Designing a minibinder against an Actinomycetes polyketide cyclase family protein

This site mixes aromatic and aliphatic side chains with charged groups and backbone that can form hydrogen bonds. A binder must cover the greasy surfaces without stranding polar atoms away from water. The target is a polyketide cyclase / dehydrase and lipid transport protein from Actinomycetes, possibly a single domain of it, and the binder has 65 residues and three helices. No binder here has been made or tested: structures and outcomes alike are computed.

Target sequence: MSTITESVDVAVPVSTAYNQWTQFETFPRFMEGVEEIRQLDATHTHWVTKIGGVTREFDAKITEQIPDERVAWHSEGKPDHGGVVTFHRLDEKTTRVTAQMEIDPEGFAENVADKVGILNHRVKGDMKRFKEFIEERGGRETGAWRGEVDASPQAPPPPQPPPSMY

Starting binder: DDDDDDEEFKEFLKELGEYFKKKIKSEKNKKEAQKILNYALKNFDDFDEFSFPIFFKMLRELLSQ

In silico complex, binder last:
Amino acid sequence: MSTITESVDVAVPVSTAYNQWTQFETFPRFMEGVEEIRQLDATHTHWVTKIGGVTREFDAKITEQIPDERVAWHSEGKPDHGGVVTFHRLDEKTTRVTAQMEIDPEGFAENVADKVGILNHRVKGDMKRFKEFIEERGGRETGAWRGEVDASPQAPPPPQPPPSMY
Amino acid sequence: DDDDDDEEFKEFLKELGEYFKKKIKSEKNKKEAQKILNYALKNFDDFDEFSFPIFFKMLRELLSQ
Repeated sequence: MSTITESVDVAVPVSTAYNQWTQFETFPRFMEGVEEIRQLDATHTHWVTKIGGVTREFDAKITEQIPDERVAWHSEGKPDHGGVVTFHRLDEKTTRVTAQMEIDPEGFAENVADKVGILNHRVKGDMKRFKEFIEERGGRETGAWRGEVDASPQAPPPPQPPPSMY
Repeated sequence: DDDDDDEEFKEFLKELGEYFKKKIKSEKNKKEAQKILNYALKNFDDFDEFSFPIFFKMLRELLSQ
């Protein structure tokens, strides 16, 4: 199991950056290869991926939501997919966002695995699409659910949307 | 300006294609893997730290079917 780790400094407050990363249904706006995400409930999501005209689907669980600190998710079943995003306040208007994405090259030939460093160098971005996305919005995202995700028996319920939104 | 890195990545994708041709039993899955690999060869500049893990996951799924 290998990880790709990238950081970017974004010109938004830490609460804005964190709130954006709790809105999983927006990930396709900045994640190439992700066609759609549907949030099924507070911790379960359904992902539709599409590359080269090939479509695959899987479910993922939101494993951590710690306001202004951390968002994490992990696929259910195999092969594994997961991400951890952490947030560091640089000042009142600027946040460092660090994303750690899992890759699993298991099962590939040894000569292919030896080239992993080339892959990481070539495909490591600077989170440019995310930076452009969040800074273009100007920090207007305010509707995120900010409760913690944990195994607590007393998790606060999310606000109910109006019935006419169904 | 990263021509050497582009050629190394293209070589990697061709090696991956040979690997899939050898390992995948299903003709349907071979065809899908080839589509994903062809896309990556044509559109390498569209891949980043988010899309590449998805690319690997999709290819791994085709090995397991």

Mutations always name binder residues, and the partners they touch belong to the target. Each candidate is built from, and compared with, the best design so far, initially the starting binder. Mutations carry forward only where stated.

1. Q: What would you expect Phe9→Tyr/Lys35→Glu/Lys57→Leu to do to binding? Phe9 touches target Leu119 and Arg122, Lys35 touches Val54, and Lys57 meets Phe58, His81 and the Pro79 backbone. A: Weaken it, by prediction. Leu57 keeps only Phe58, the binder shifts, and its Tyr19 loses a hydrogen bond to target Gly107. These losses may outweigh the new contacts made by Tyr9 and Glu35.

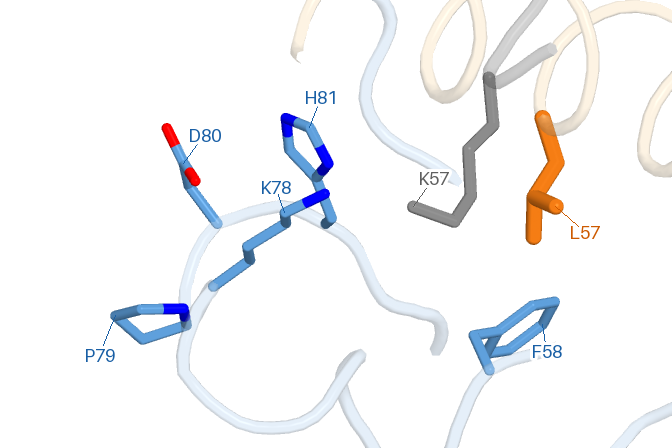
Lys57→Leu, old side chain gray and new orange, with target Phe58, Pro79 and His81 in blue. These views use one predicted model apiece and draw its polar contacts as dashes; the text follows the consensus of the predictions, so the two can differ.

2. Q: Is predicted binding increased, decreased or unchanged by Phe9→Val/Glu32→Thr/Gln65→Tyr? Phe9 lies against target Leu119 and Arg122, Glu32 touches Val54 and pairs with Arg56, and Gln65 grazes Arg56. A: Greatly decreased. No reliable complex emerges, so contacts cannot explain it, although removing the salt bridge may contribute.

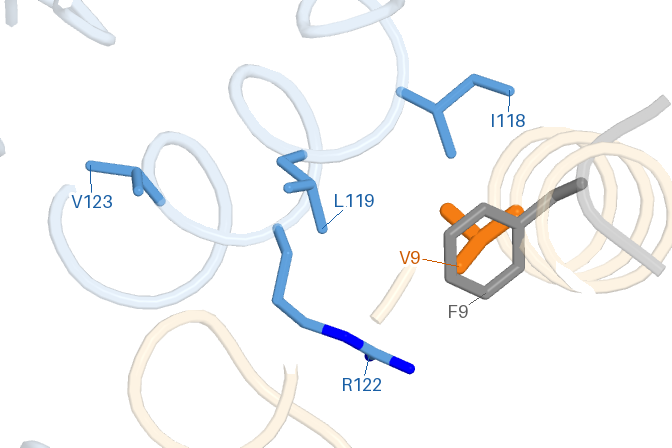
Phe9→Val with target Ile118, Leu119 and Arg122.

3. Q: What happens to modelled binding with Phe12→Leu/Tyr19→Phe/Phe44→His? Phe12 touches target Lys115 and Leu119, Tyr19 hydrogen-bonds to the Gly107 backbone beside Phe108, and Phe44 touches Arg122. A: It stays about level. Phe19 loses the hydrogen bond but still covers Gly107 and Phe108, Leu12 keeps Lys115, and the His44 backbone bonds to Arg122. The ring at position 19 may matter more than its hydroxyl.

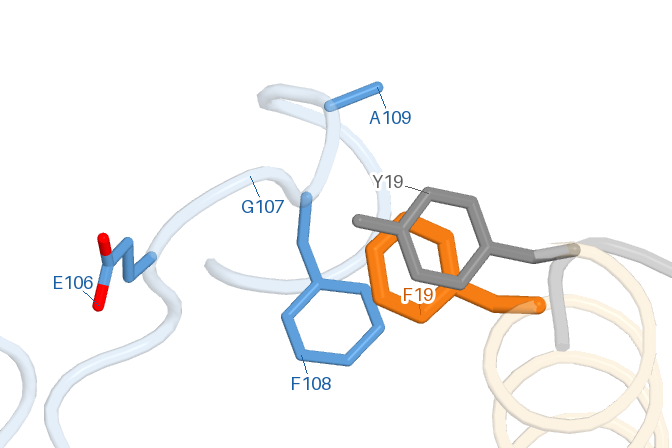
Tyr19→Phe with target Gly107, Phe108 and Ala109.

4. Q: Is Asp5→Tyr/Tyr39→Phe/Pro53→Trp worth making, judged by predicted affinity? Asp5 hydrogen-bonds to target His121, Tyr39 covers Ile51 and Gly52, and Pro53, in helix 3, touches Ile4 and Ile103. A: Yes, it is predicted to bind better. Trp53 reaches Trp47, Phe58, His81 and Met101 and hydrogen-bonds to the backbone of Gly82 and Glu102. Tyr5 lies against Ile118 and His121, while Phe39 keeps the same partners. Filling an aromatic pocket plausibly helps, though no mutation is isolated. All three carry forward in the best design so far.

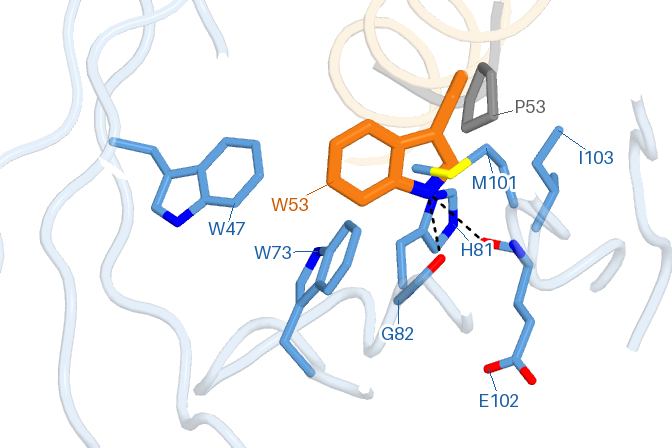
Pro53→Trp with target Trp47, His81, Gly82 and Met101.

5. Q: How would you expect Phe9→Ala/Arg60→His/Glu61→His to affect binding, if at all? Phe9 touches target Lys115, Ile118 and Leu119, Arg60 meets Pro79, Phe108 and the Glu106 backbone, and Glu61 pairs with Arg56. A: It is predicted to weaken. Ala9 scarcely reaches the target helix, His60 touches His81 and Phe108, and His61 hydrogen-bonds to Arg56. Lost nonpolar packing at position 9 is one possible cause.

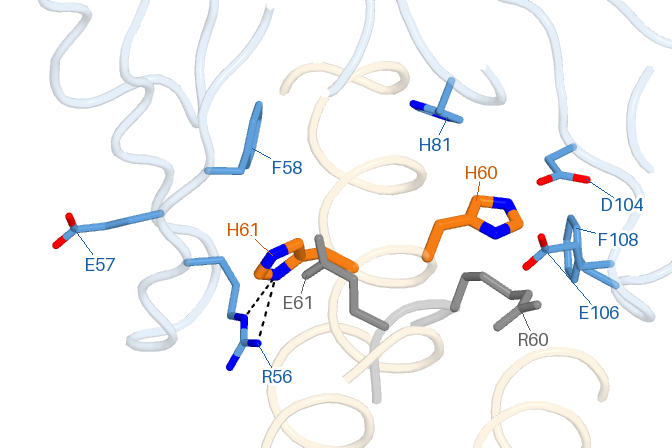
Arg60→His/Glu61→His with target Arg56, His81 and Phe108.

6. Q: How would you classify the computed effect of Glu49→Ile/Met58→Gln/Arg60→Gln? Glu49 touches target Ile4, Ala99, Met101 and the like-charged Glu6. Met58 lies against Thr49, Ile51 and Val54, and Arg60 bonds to the Glu106 backbone. A: A large decrease in predicted binding. Both glutamines find hydrogen bonds, but Ile49 loses a backbone bond to Asp126, and helix 1 loses contacts with target Lys115. Removing a charge repulsion apparently does not suffice, and the contacts single out no cause.

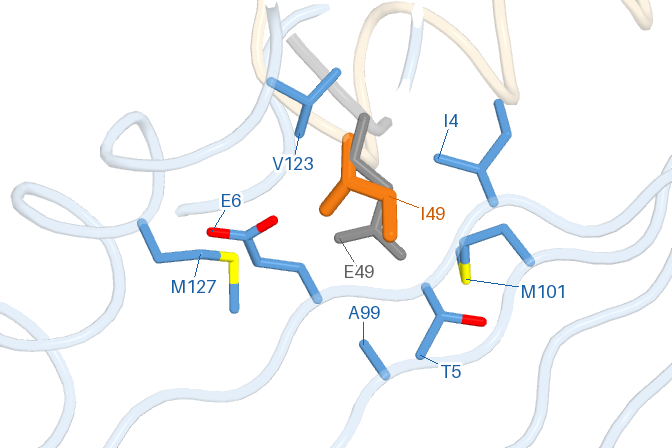
Glu49→Ile with target Ile4, Glu6 and Met101.

7. Q: What becomes of predicted binding with Asp6→Phe/Phe44→Lys/Trp53→Phe? Asp6 and Phe44 both engage target Arg122, and Trp53 fills the pocket beside Trp47. A: It deteriorates sharply. Phe6 and Lys44 make no lasting contact, and Phe53 keeps only Met101. The smaller ring cannot donate a hydrogen bond, which may compound the loss of the Arg122 contacts.

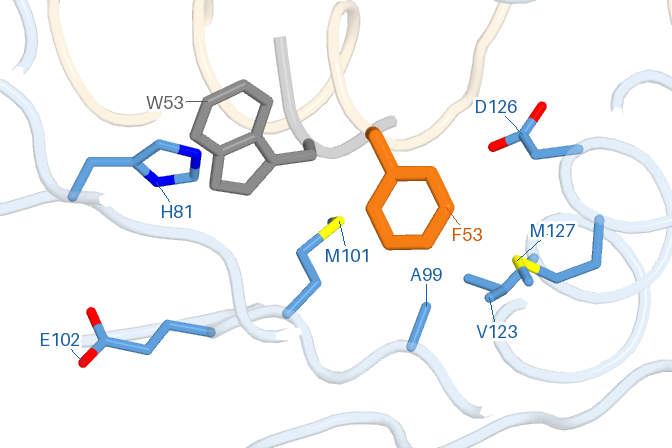
Trp53→Phe with target His81, Met101 and Glu102.

8. Q: Do the predictions justify making Phe20→Trp/Phe39→Ile/Leu62→Asn? Phe20 touches target Phe108, Phe39 covers Ile51 and Gly52, and Leu62 grazes Arg56. A: No, it is expected to bind far worse. The binder cannot be placed with confidence. Changing these hydrophobic residues might disturb its own helix packing, but that is conjecture.

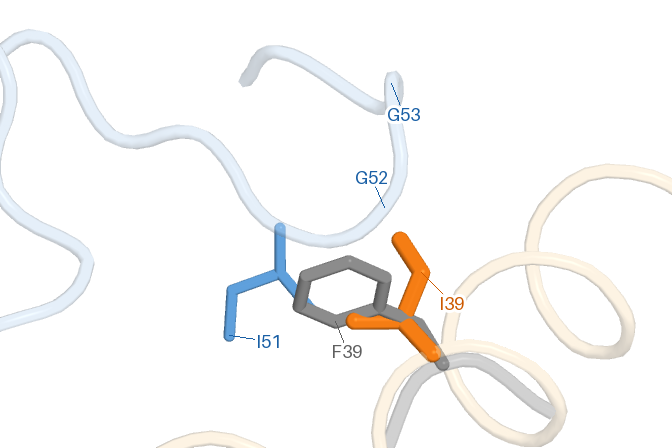
Phe39→Ile, overlaid on the earlier design's pose, with target Ile51, Gly52 and Gly53.

9. Q: What do you expect from Glu8→Lys/Tyr19→Leu/Leu59→Asn? Glu8 pairs with target Lys115, Tyr19 bonds to the backbone of Gly107 and Phe108, and Leu59 brushes Phe108. A: Much weaker predicted binding. Lys8 loses the salt bridge, Leu19 retains only packing against Phe108, and Asn59 has no stable partner. Charge reversal and thinner coverage of the target loop may both count, and asparagine generally suits helices poorly.

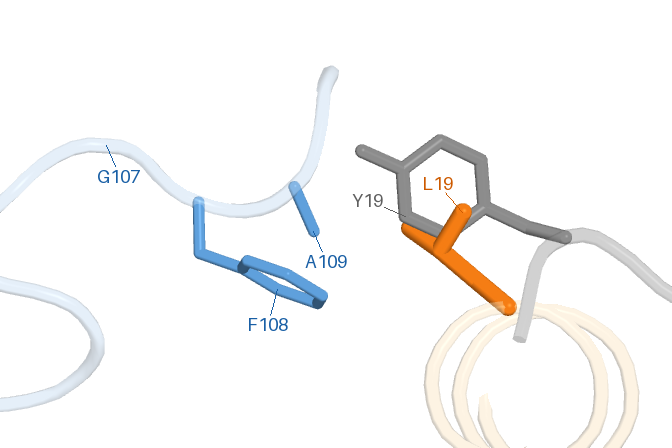
Tyr19→Leu with target Gly107, Phe108 and Ala109.

10. Q: Does Phe20→Tyr/Lys35→Asn/Glu49→Arg leave modelled binding increased, decreased or unchanged? Phe20 touches target Phe108, Lys35 touches Val54, and Glu49 sits among Ile4, Glu6, Ala99 and Met101. A: Decreased. Tyr20 bonds to the Gly107 backbone, but Asn35 makes little contact and Arg49 moves to target Glu32 and Arg129 as the binder shifts. Arginine may be too long for the space that glutamate occupies.

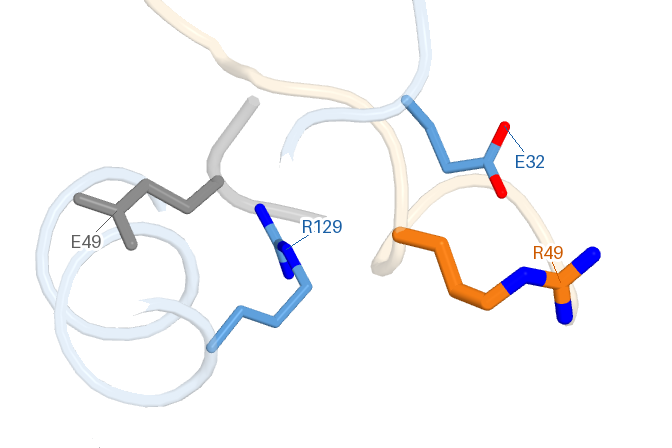
Glu49→Arg, with the old binder overlaid on the new pose, beside target Glu32 and Arg129.

11. Q: What happens when the binder carries Glu15→Lys/Asp45→Ser/Phe50→Lys? Glu15 and Asp45 only skim target Asn111 and Arg122, respectively, while Phe50 nestles among Trp21, Met31, Ala99, Met101 and Met127. A: Predicted binding deteriorates greatly, leaving no dependable structure to inspect. Putting a charge into a greasy pocket is the likeliest reason, though it is not tried alone.

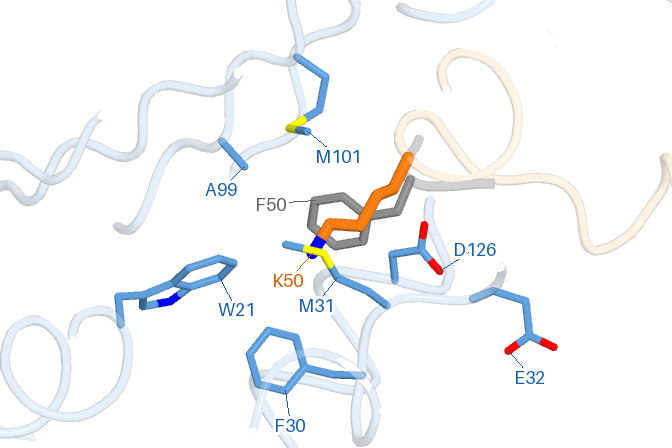
Phe50→Lys, overlaid on the earlier design's pose, with target Trp21, Met31 and Met101.

12. Q: Is Phe12→Met/Glu32→Asp/Asp48→Ser worth synthesizing? Phe12 touches target Asn111, Val112 and Lys115, binder Glu32 touches Val54, and Asp48, in a loop, bonds to the backbone of Gly125 and Asp126. A: No, it is predicted to bind worse. Met12 now touches Lys115 and Leu119, Asp32 keeps Val54, and Ser48 holds only Asp126. Salt bridges are both gained and lost elsewhere, so the cause is unclear.

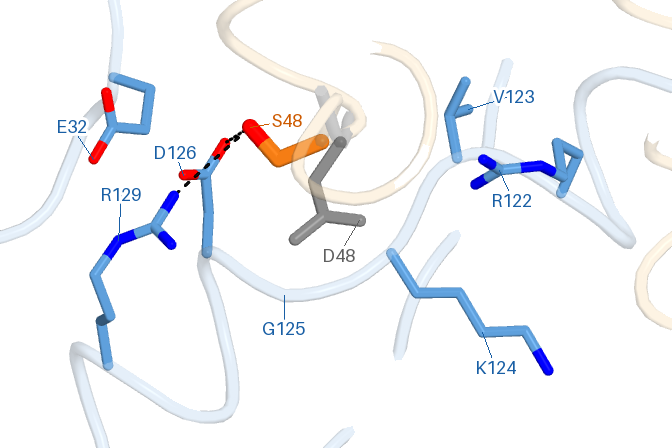
Asp48→Ser with target Lys124, Gly125 and Asp126.

13. Q: What effect would you anticipate from Phe39→Glu/Lys57→Glu/Leu63→Ile? Phe39 covers target Ile51 and Gly52, Lys57 lies along Phe58 and His81, and Leu63 touches Gly107. A: Computed binding is far weaker, and no trustworthy arrangement appears. Carboxylates are costly to pull out of water, so they probably suit these largely nonpolar contacts poorly.

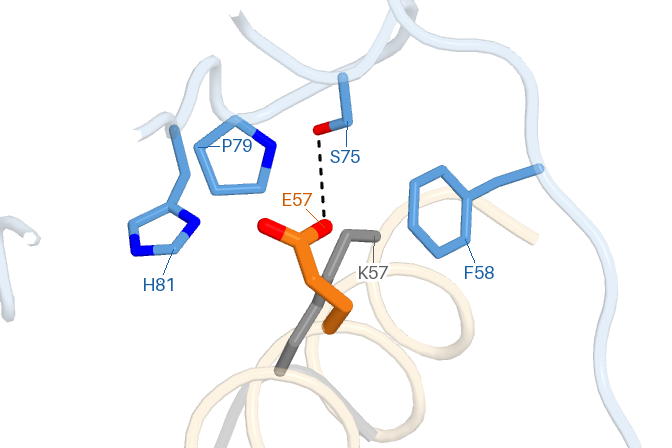
Lys57→Glu with target Phe58, Pro79 and His81.

14. Q: Would you class predicted binding with Phe44→Met/Lys57→Arg/Met58→Phe as increased, decreased or unchanged? Phe44 touches target Arg122, Lys57 touches Phe58 and His81, and Met58 spans the strands around Ile51 and Val54. A: Decreased. Phe58 of the binder keeps methionine's partners, Arg57 adds Pro79, and Met44 retains only a backbone bond to Arg122. Helix 1 loses contacts with target Lys115, perhaps because the bulkier residues alter the fit.

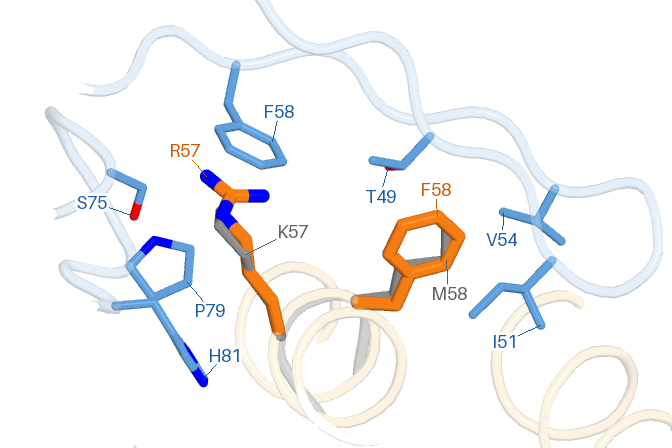
Lys57→Arg/Met58→Phe with target Ile51, Val54, Phe58 and His81.

15. Q: How does modelled binding respond to Asp48→Lys/Phe52→Ile/Ile54→Tyr? Asp48 meets the target loop from Lys124 to Asp126, Phe52 touches Leu119, and Ile54 fits against Val34, Thr49 and Ile51. A: It deteriorates severely. Tyr54 gains bonds to the backbone of target Glu32 and Gly33, but Lys48 and Ile52 change partners and the binder shifts. Helix 1 loses its salt bridges to target Lys115 and Arg122, suggesting that local gains cost the wider fit.

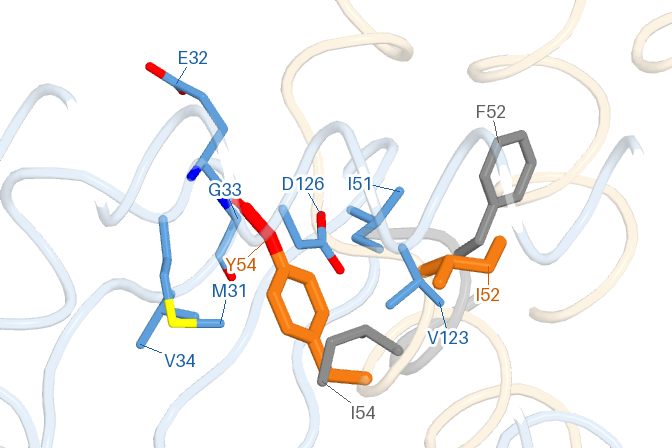
Phe52→Ile/Ile54→Tyr with target Glu32, Gly33, Val34 and Asp126.

16. Q: Does Asp2→Glu/Lys57→Ile/Glu61→Gln merit synthesis? Asp2 grazes target His121 and Val123, Lys57 touches Phe58 and His81, and Glu61 pairs with Arg56. A: Yes, tighter binding is predicted. Ile57 keeps both ring partners, Gln61 trades the salt bridge for packing against Arg56 and a bond to the backbone of target Glu57, and Glu2 stays peripheral. Covering this patch with uncharged residues may cost less in lost hydration, though the credit cannot be divided. All three carry forward in the best design so far.

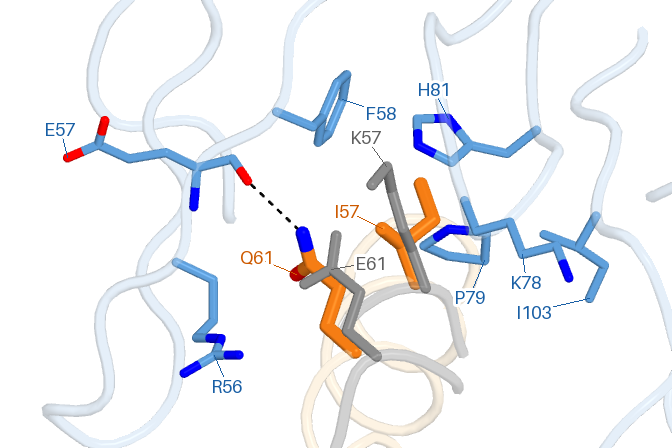
Lys57→Ile/Glu61→Gln with target Arg56, Glu57, Phe58 and His81.

17. Q: What, if anything, would you expect Phe9→Val/Met58→Gln/Arg60→Gln to do? Phe9 touches target Lys115, Ile118 and Leu119, Met58 touches Thr49, Ile51, Val54 and Arg56, and Arg60 bonds to the Glu106 backbone. A: Probably nothing, as predicted binding is about the same. Val9 keeps Ile118 and Leu119, Gln58 hydrogen-bonds to Thr49 and the Val54 backbone, and Gln60 bonds to the Asp104 backbone. This casts suspicion on Glu49→Ile in candidate 6 and Glu32→Thr/Gln65→Tyr in candidate 2, although their parent designs differ from this one.

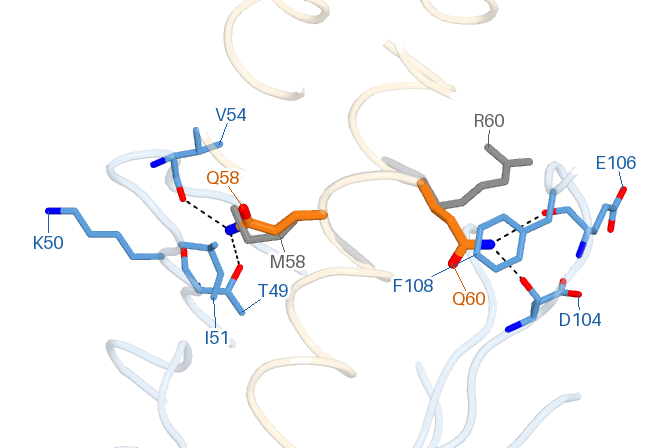
Met58→Gln/Arg60→Gln with target Thr49, Val54, Asp104 and Phe108.

18. Q: Is computed binding increased, decreased or unchanged with Asp6→Ala/Glu32→Phe/Gln61→Trp? Asp6 pairs with target Arg122, binder Glu32 touches Val54, and Gln61 meets Arg56, Pro79 and the Glu57 backbone. A: Greatly decreased. Without a credible complex the reason is uncertain, but all three mutations remove polar groups, including the one that pairs with Arg122.

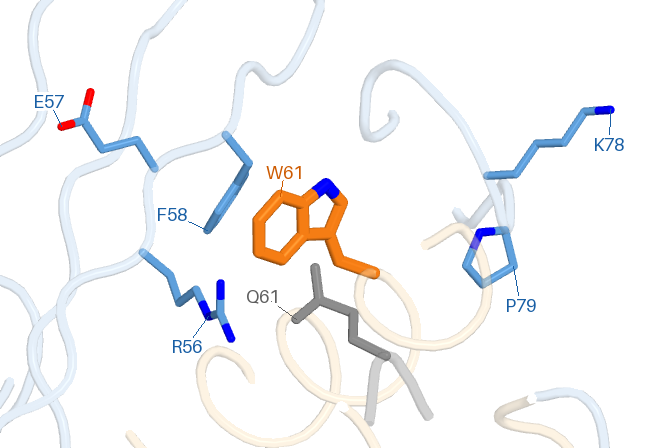
Gln61→Trp with target Arg56, Glu57 and Pro79.

The best design overall is candidate 16, which carries Asp2→Glu/Asp5→Tyr/Tyr39→Phe/Pro53→Trp/Lys57→Ile/Glu61→Gln. It is predicted to bind better than the starting binder, and its interface is modelled with confidence.

Final binder: DEDDYDEEFKEFLKELGEYFKKKIKSEKNKKEAQKILNFALKNFDDFDEFSFWIFFIMLRQLLSQ

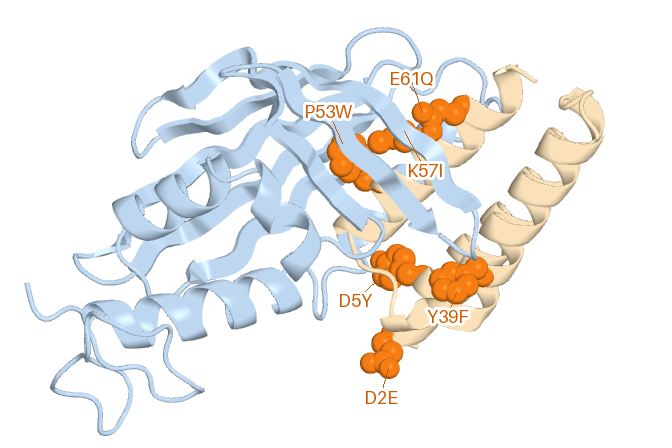
The whole final complex, target pale blue and binder pale orange, with side chains that differ from the start as orange spheres.

The predictions favor an interface centred on binder helix 3. Phe50 occupies the greasy pocket around target Trp21, and Trp53 combines aromatic packing near target Trp47 with backbone hydrogen bonds. Compact, nonpolar Ile54 and Ile57 and neutral, polar Gln61 cover the neighbouring target strands. Glu49 is best retained despite its acidic neighbour, while binder positions 58 and 60 can accept glutamine.

Around this centre, the predictions favor acidic binder residues at 6 and 8, facing target Arg122 and Lys115. They also favor nonpolar side chains at 9 and 12 against the target helix, and aromatic rings at 19 and 39 against target Phe108 and Ile51.

They disfavor designs with lysine at binder position 50, glutamate at 39 and 57, a smaller ring at 53, or bulky aromatics at 54, 58 and 61. Because the mutations come in groups, each of these preferences remains an inference.